# Tuning a minibinder against a Limnohabitans succinate dehydrogenase

The target is a succinate dehydrogenase from an unclassified Limnohabitans, and the chain used here may be just one domain of it.

Target sequence: MIKLQHNRDQVSSTQDPQSDLLHFLREQCSDASVRFGCGSGHCGACTVLIDGQAQNACTTPVWAGEGKHIQTAKGLPEDEVGRIVLAAFVEEQAAQCAYCISGILVRITGLLKNQPNASVAEIKDSLSRHLCRCGAHARIMRAVLLAQKNIQHVTTLP

The starting binder is a 65-residue miniprotein with three helices: PTIEEIYEVKRELMRLIDKYMKENPEAMRKLNKILWEYFGYEEEYIDEESFEEMREELERVKEEI

Modelled complex:
């Protein structure tokens, strides 16, 4: 039995520990915000945070989440940095495509928690792990930079 | 470059990414890096030199396929 924290909830899995985390989160945890995309780790739609580090849930076995905190896009409103990122994406109207945005929100939340001063190059490198089929690349970049500015403002001392 | 030329290249990149997602993930990944590198800003403001660099890189990837 694998025990982990899914957002605010403690959950257990009796599935094969080698089975993938994506299907566990979607089917056993009823979390539709973890999107199925390519199934092979190329598109980023399934991105989650595992103890603050972005991972592709479709290629991650359930055992890798044991004893860890898994955050999904569904849980971002309950995360202080996640709320700032969400607000920035709404403000820049970057949430046009429902499919790619969930994973991008999660990855950017993790990035800015770990590297609040990430450079434009580091942000672009992080985003390159995501396919955006709606073509909102410029709006997404603006939203990330706005979120970063707002996070830095909140976390910086006078 | 004209705004129409810029958007035409962006649409071509997106179409090729979708086409090669399953059959050539390495090519798809290279195309996606081009897309984020050059279209992560306002598209209508790409200067001529950057646009030509982007087109040359795109053609190089297409030749590898």
């Amino acid at each position: 039995m694998i025990k982990l924290q899914h957002n605010r909830d403690q959950v257990s899995s009796t599935q094969d520990p080698q089975s993938d985390l994506l299907h566990f989160l979607r089917e056993q945890c009823s979390d539709a915000s973890v999107r199925f995309g390519c199934g092979s780790g190329h598109c980023g739609a399934c991105t989650v945070l595992i103890d603050g580090q972005a991972q592709n849930a479709c290629t991650t076995p359930v055992w890798a989440g044991e004893g860890k905190h898994i955050q999904t896009a569904k849980g971002l409103p309950e995360d202080e940095v996640g709320r700032i990122v969400l607000a920035a994406f709404v403000e820049e109207q970057a949430a046009q495509c429902a499919y790619c945005i969930s994973g991008i929100l999660v990855r950017i939340t993790g990035l800015l928690k770990n590297q609040p001063n990430a450079s434009v190059a580091e942000i672009k490198d992080s985003l390159s792990r995501h396919l955006c089929r709606c073509g909102a690349h410029a709006r997404i970049m603006r939203a990330v930079l706005l979120a970063q500015k707002n996070i830095q403002h909140v976390t910086t001392l006078p | 470059p004209t705004i129409e030329e810029i958007y035409e290249v962006k649409r071509e990149l997106m179409r090729l990414i979708d086409k090669y997602m399953k059959e050539n993930p390495e090519a798809m990944r290279k195309l996606n890096k081009i897309l984020w590198e050059y279209f992560g800003y306002e598209e209508e403001y790409i200067d001529e030199e950057s646009f030509e660099e982007m087109r040359e890189e795109l053609e190089r990837v297409k030749e590898e396929i």

The site on the target comprises a helical stretch from K124 to S128, a loop through H130, L131, R133 and G135, and a second helix from H137 to R142. A separate loop, carrying C38 and H42, lies to one side. The binder meets this surface with helix 1, helix 2 and the loop that follows.

All the structures are models, and each verdict on binding comes from computation rather than experiment. Every mutant is built on, and compared with, the working design, meaning the best one so far.

## Helix 2 and the neighbouring loops

L35A/W36K is predicted to weaken binding drastically. In the starting design, binder W36 lies against target I104, L127, S128, H137 and I140 and hydrogen-bonds to the backbone at target L127 and H130, while binder L35 rests on target H137. The mutant cannot be placed with confidence. A charged lysine seems a poor substitute for a broad ring in largely nonpolar surroundings, though the shortening of L35 may also matter.

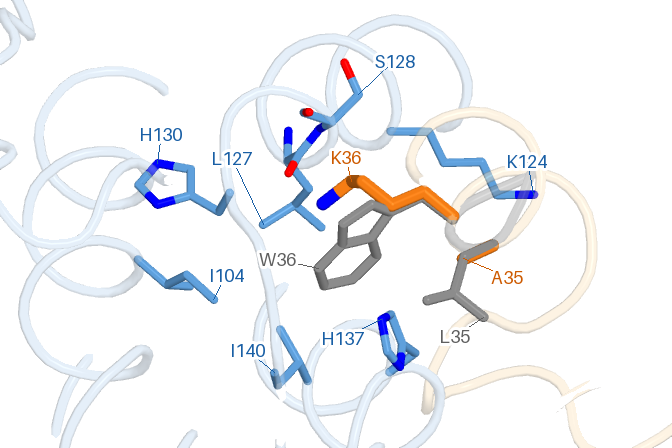
W36K/L35A laid onto the earlier design's pose near target I104, L127, H137 and I140, with old side chains gray, new ones orange and target residues blue. Here and below, any dashes link polar atoms that lie close in one sampled model; the text goes by what most predictions agree on, which may be fewer bonds.

M21L/K22H outperforms the starting design in silico. Leucine keeps the contact that methionine made with target L131, and H22 reaches target C38, where lysine had no lasting partner. Either the added contact or the less flexible side chain at 21 could account for the gain. Both substitutions enter the working design.

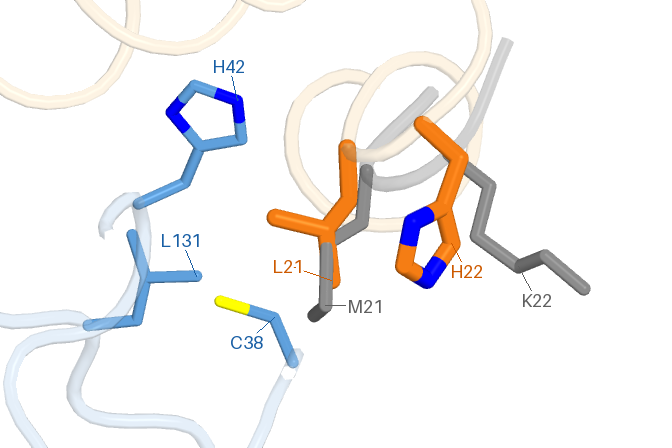
M21L/K22H with target C38, H42 and L131.

D18W/G40Y is expected to be a weaker binder. D18 forms a salt bridge with target R133, which tryptophan exchanges for packing against target Y99, L131 and R133. Y40 reaches target K124 and M141, but binder Y41 loses its own contact with that lysine. The extra surface apparently fails to repay these losses.

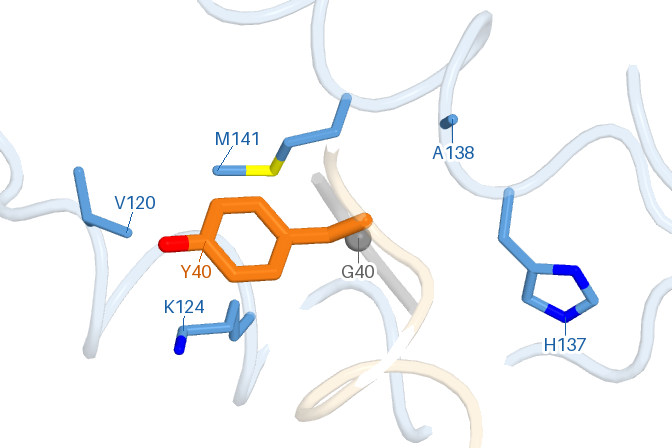
G40Y with target K124, H137, A138 and M141.

W36H/G40W underperforms badly in silico, and the model settles on no reliable arrangement. Histidine retains a ring and a hydrogen-bond donor but would cover much less of the target than W36 does. Meanwhile, a large indole replaces a glycine that only grazed target H137, A138 and M141, so either change could be responsible.

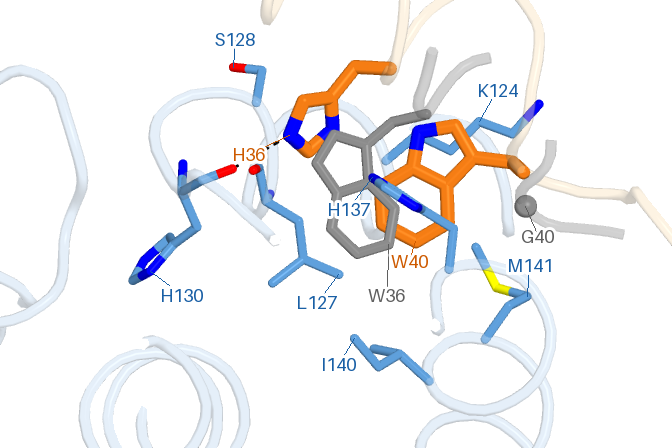
W36H/G40W with target L127, H137, I140 and M141.

H22W/R29T is predicted to weaken binding. W22 touches target C38 just as histidine did, so the larger ring finds no new partner. Threonine at 29 gives up the arginine's hydrogen bond to target H42, probably because it is too short, and that is the more visible cost.

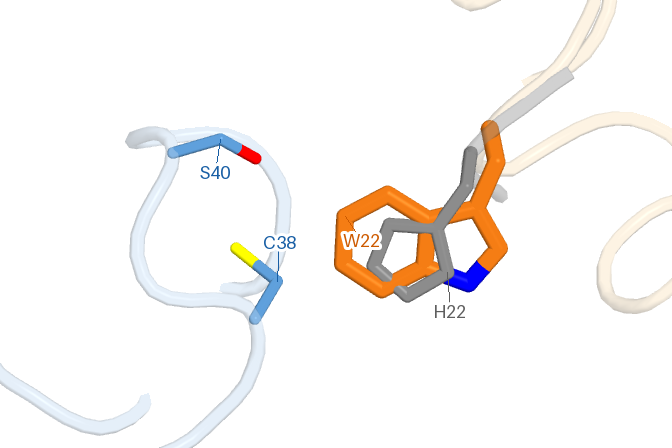
H22W with target C38 and S40.

E37K/F39H leaves predicted binding about the same. Binder residue 37 hydrogen-bonds to target K124 through its main chain, so the bond survives the charge reversal. H39 loses the backbone bond that F39 made with target A138, while binder E43 gains a salt bridge to target R142 and binder L21 picks up target H42. These shifts may cancel, and the working design stays as it is.

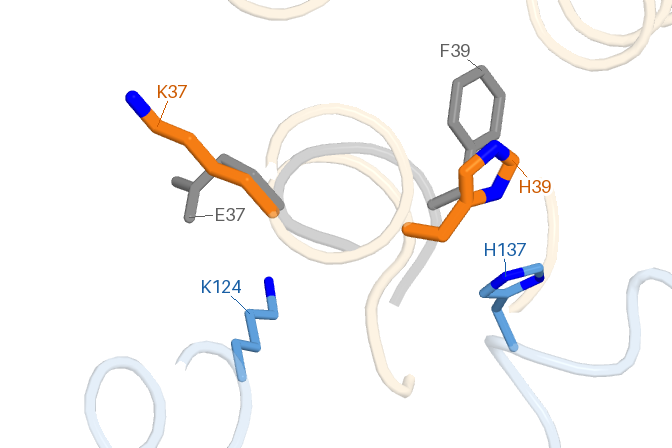
F39H/E37K with target K124 and H137.

D18Y/E37A underperforms the working design in silico. Alanine preserves the main-chain bond to target K124, although binder Y41 loses contact with that residue. Tyrosine lies against target L131 and R133 but cannot form the salt bridge. As with D18W, an aromatic ring has replaced the charge, which suggests that the arginine is better served by a carboxylate.

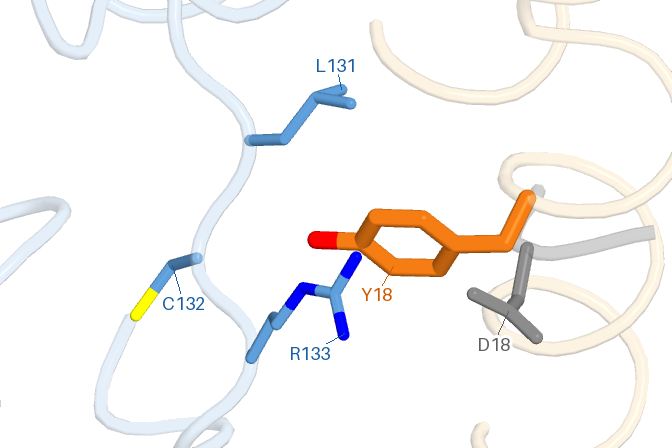
D18Y with target L131, C132 and R133.

## Contacts along the target's central loop

K10Q/W36N is expected to be a far weaker binder. No dependable complex emerges. K10 had touched target G135 and hydrogen-bonded to its backbone, and W36 had supplied both backbone bonds and extensive packing. Asparagine can donate a hydrogen bond but offers little nonpolar surface, making it the likelier culprit, though this pair cannot establish that.

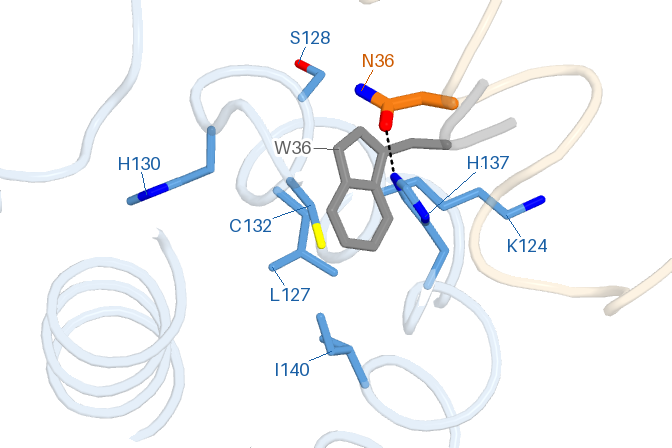
W36N with target L127, S128, H130, H137 and I140.

With L21F/P25T, predicted binding weakens. Phenylalanine reaches well beyond target L131, to target G37, C38, C43, Y99 and R133. However, T25 loses the proline's contact with target H42, and binder H22, M28 and K33 come away from target C38, H42 and S128, respectively. Despite new contacts from binder M14 and Y41, the picture suggests a binder nudged out of its seat, whether by the bulky ring or by the missing proline.

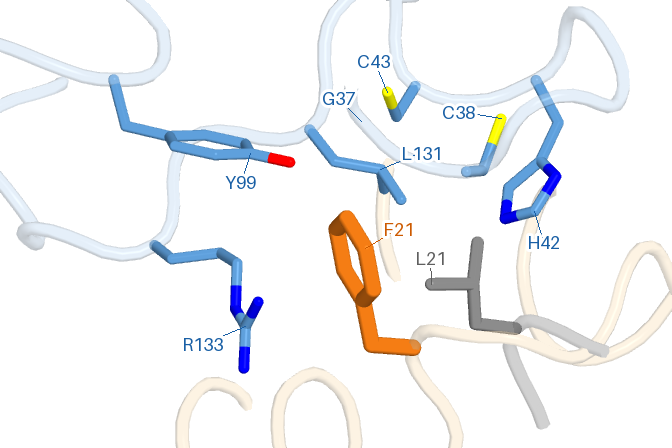
L21F with target C38, H42, Y99, L131 and R133.

K10L/L21N underperforms by a wide margin in silico, leaving the binder's placement uncertain. Leucine at 10 has no side-chain donor for the backbone of target G135, and asparagine at 21 puts a polar amide where leucine met target L131. Each is a plausible mismatch, and their effects cannot be separated.

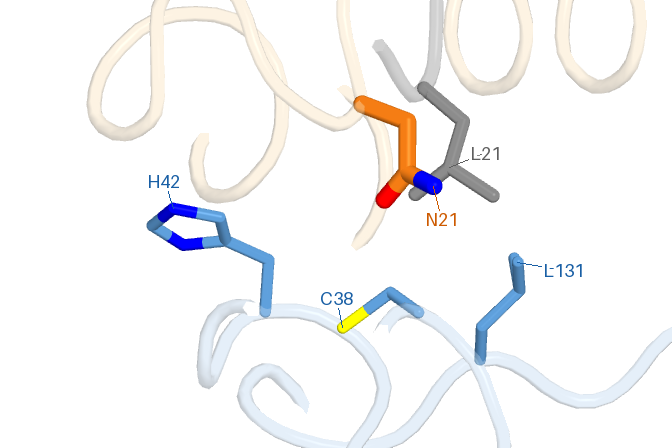
L21N with target C38, H42 and L131.

N32F/G40F is predicted to weaken binding severely. Binder N32 hydrogen-bonds to the backbone at target S128 and H130 while resting against target L131. A phenyl ring cannot make those bonds and needs more room. The model yields no trustworthy complex, and the second ring, at 40, may share the blame.

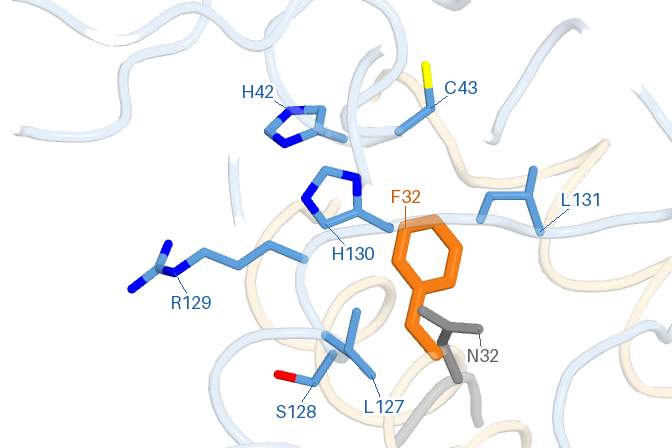
N32F with target S128, H130 and L131.

## The loop after helix 2 and the adjoining helix

G40T/Y41V is expected to be a stronger binder. Threonine packs against target K124 and M141, where glycine hardly engaged the surface. Valine gives up the tyrosine's contacts with target V120 and K124 and only brushes target A138, which binder E42 now packs against. The two may work together, with a compact residue at 40 taking over as the one at 41 shrinks. Both are carried forward.

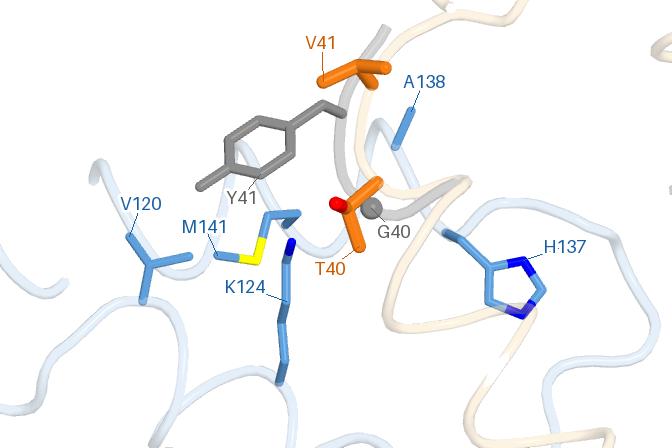
G40T/Y41V with target V120, K124, A138 and M141.

N32I/L35V is predicted to weaken binding sharply. Valine still touches target H137, and isoleucine sits against target S128 and L131, but both backbone hydrogen bonds from position 32 disappear. Binder L21 and M28 also lose target L131, and binder K10 loses its bond to target G135. Nonpolar contact appears not to replace the amide, although two β-branched residues could also strain helix 2.

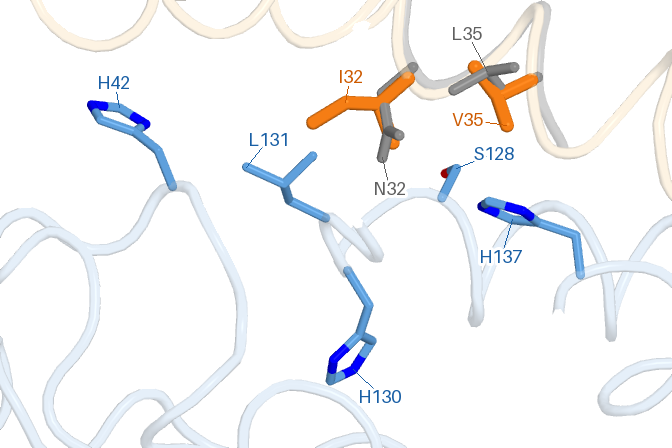
N32I/L35V with target S128, H130, L131 and H137.

W36L/E42W is expected to be a much weaker binder. Leucine still reaches target L127 and S128, but loses target H137 and I140 along with both backbone bonds, so hydrophobicity alone seems insufficient here. W42 forfeits the glutamate's salt bridge to target R142 and scarcely meets target A138, and binder T40 slips off target K124. Both substitutions thus carry visible costs.

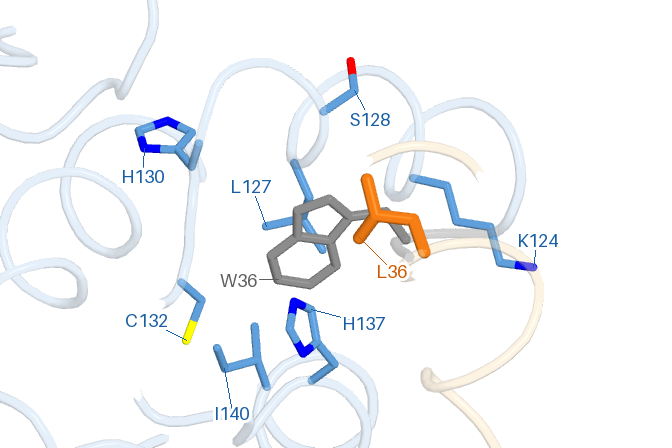
W36L with target L127, S128, H137 and I140.

## Helices 1 and 2 and the far side of the bundle

K10Q/E52Q makes no appreciable difference to predicted binding and is not kept. Q10 only skims target G135 and H137, while position 52, on helix 3, stays clear of the target. Binder R29 and E42 also lose contacts, with target H42 and A138 respectively. The lysine's hydrogen bond therefore looks dispensable, which points to W36N as the main problem in K10Q/W36N.

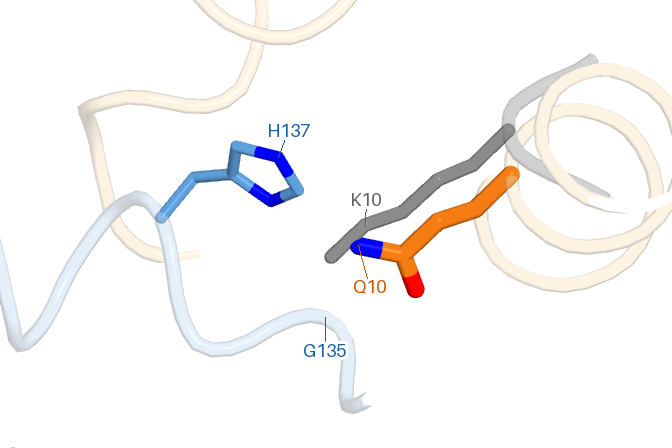
K10Q with target G135 and H137.

In silico, N32H/F39Q greatly underperforms the working design, and no convincing binding mode is found. Histidine is polar, but its ring may not match the geometry with which N32 reaches the backbone at target S128 and H130. Position 39 has already accepted histidine in a mutant with unchanged predicted binding, so suspicion falls on 32, although glutamine at 39 is untested alone.

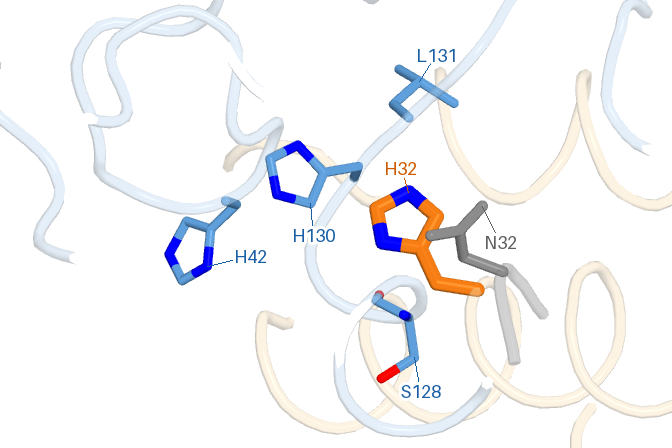
N32H with target S128, H130 and L131.

D18E/E37T performs about as well as the working design in silico and is set aside. Glutamate preserves the salt bridge to target R133 and adds some packing, consistent with charge mattering more than length at 18. T37 retains the main-chain bond to target K124. It drops the salt bridge that E37 makes with that lysine in the working design, at no evident net cost.

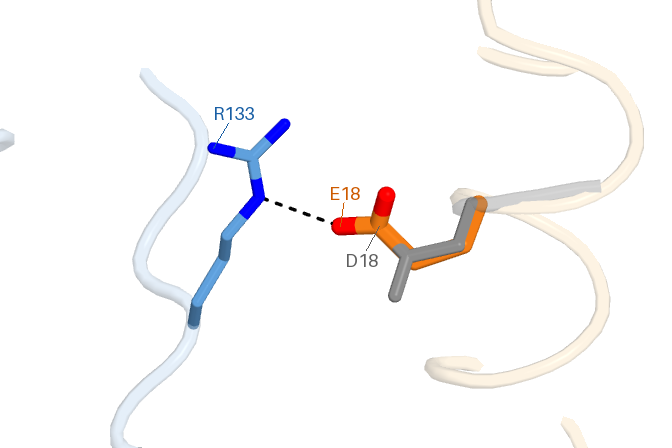
D18E with target R133.

R29W/E37D is predicted to weaken binding. Tryptophan lies against target H42 and bonds to its backbone, replacing the arginine's hydrogen bond, while D37 keeps only the main-chain bond to target K124. Binder L21 gains a backbone bond to target H42 but leaves target L131, and binder M14 and E42 lose target R133 and A138, respectively. Since E37T lost the same salt bridge without an overall penalty, the ring at 29 may be disturbing the fit.

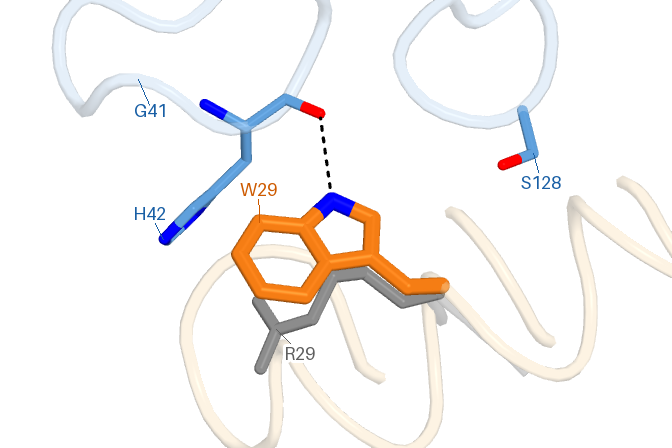
R29W with target G41, H42 and S128.

M14F/L58F is expected to be a stronger binder. Methionine lay against target R133 and G135, whereas phenylalanine spans target R133 and H137, whose flat side chains are good partners for an aromatic ring. Position 58 has no persistent target contact before or after, so any effect there would presumably come through the binder's fold. The gain comes despite the loss of binder K10's bond to target G135, L21's contact with target L131 and E37's salt bridge to target K124. Both substitutions are kept.

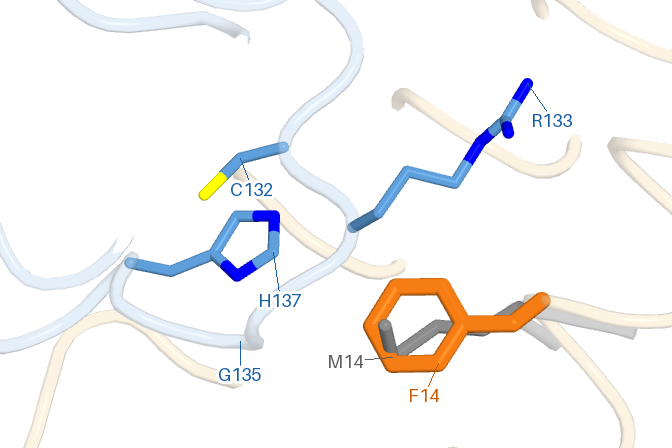
M14F with target R133, G135 and H137.

## The resulting interface

The best design overall carries M14F/M21L/K22H/G40T/Y41V/L58F. It far outperforms the starting design in silico, and its interface is modelled with confidence.

Final sequence: PTIEEIYEVKRELFRLIDKYLHENPEAMRKLNKILWEYFTVEEEYIDEESFEEMREEFERVKEEI

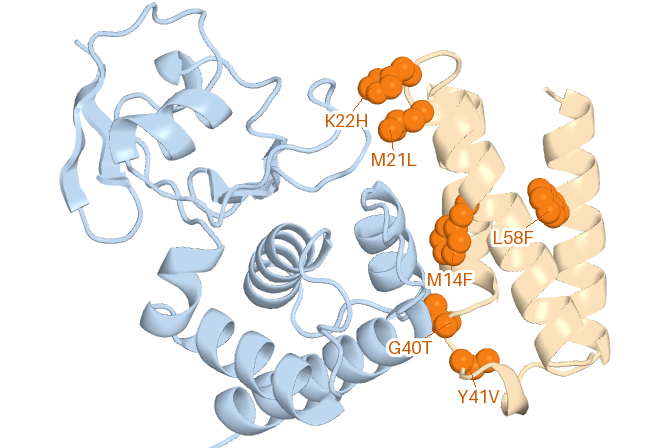
The whole final complex, with the target pale blue, the binder pale orange and the side chains that differ from the start as orange spheres.

## What this target wants

The predictions favor a core of W36 and N32 on binder helix 2. Tryptophan supplies broad packing against target I104, L127, H137 and I140, and both residues hydrogen-bond to the target backbone between L127 and H130. Every mutant altering either position is predicted to bind far more weakly, though each also carried a second substitution.

On binder helix 1, the models favor an acid at 18 for target R133, phenylalanine at 14 against target R133 and H137, and leucine at 21 with histidine at 22 beside target C38. Binder I17 and M28 cover target L131, L35 rests on target H137, and P25 and R29 engage target H42. In the loop after helix 2, the favored combination is a compact T40 against target K124 and M141, a small V41, and E42 paired with target R142. Binder positions 10 and 37 appear more forgiving.

The predictions argue against replacing N32 or W36, giving up the charge at 18, or putting large aromatics at 18, 21, 29 or 40. Several such rings touch more of the target, yet their mutants lose established contacts and are predicted to bind more weakly.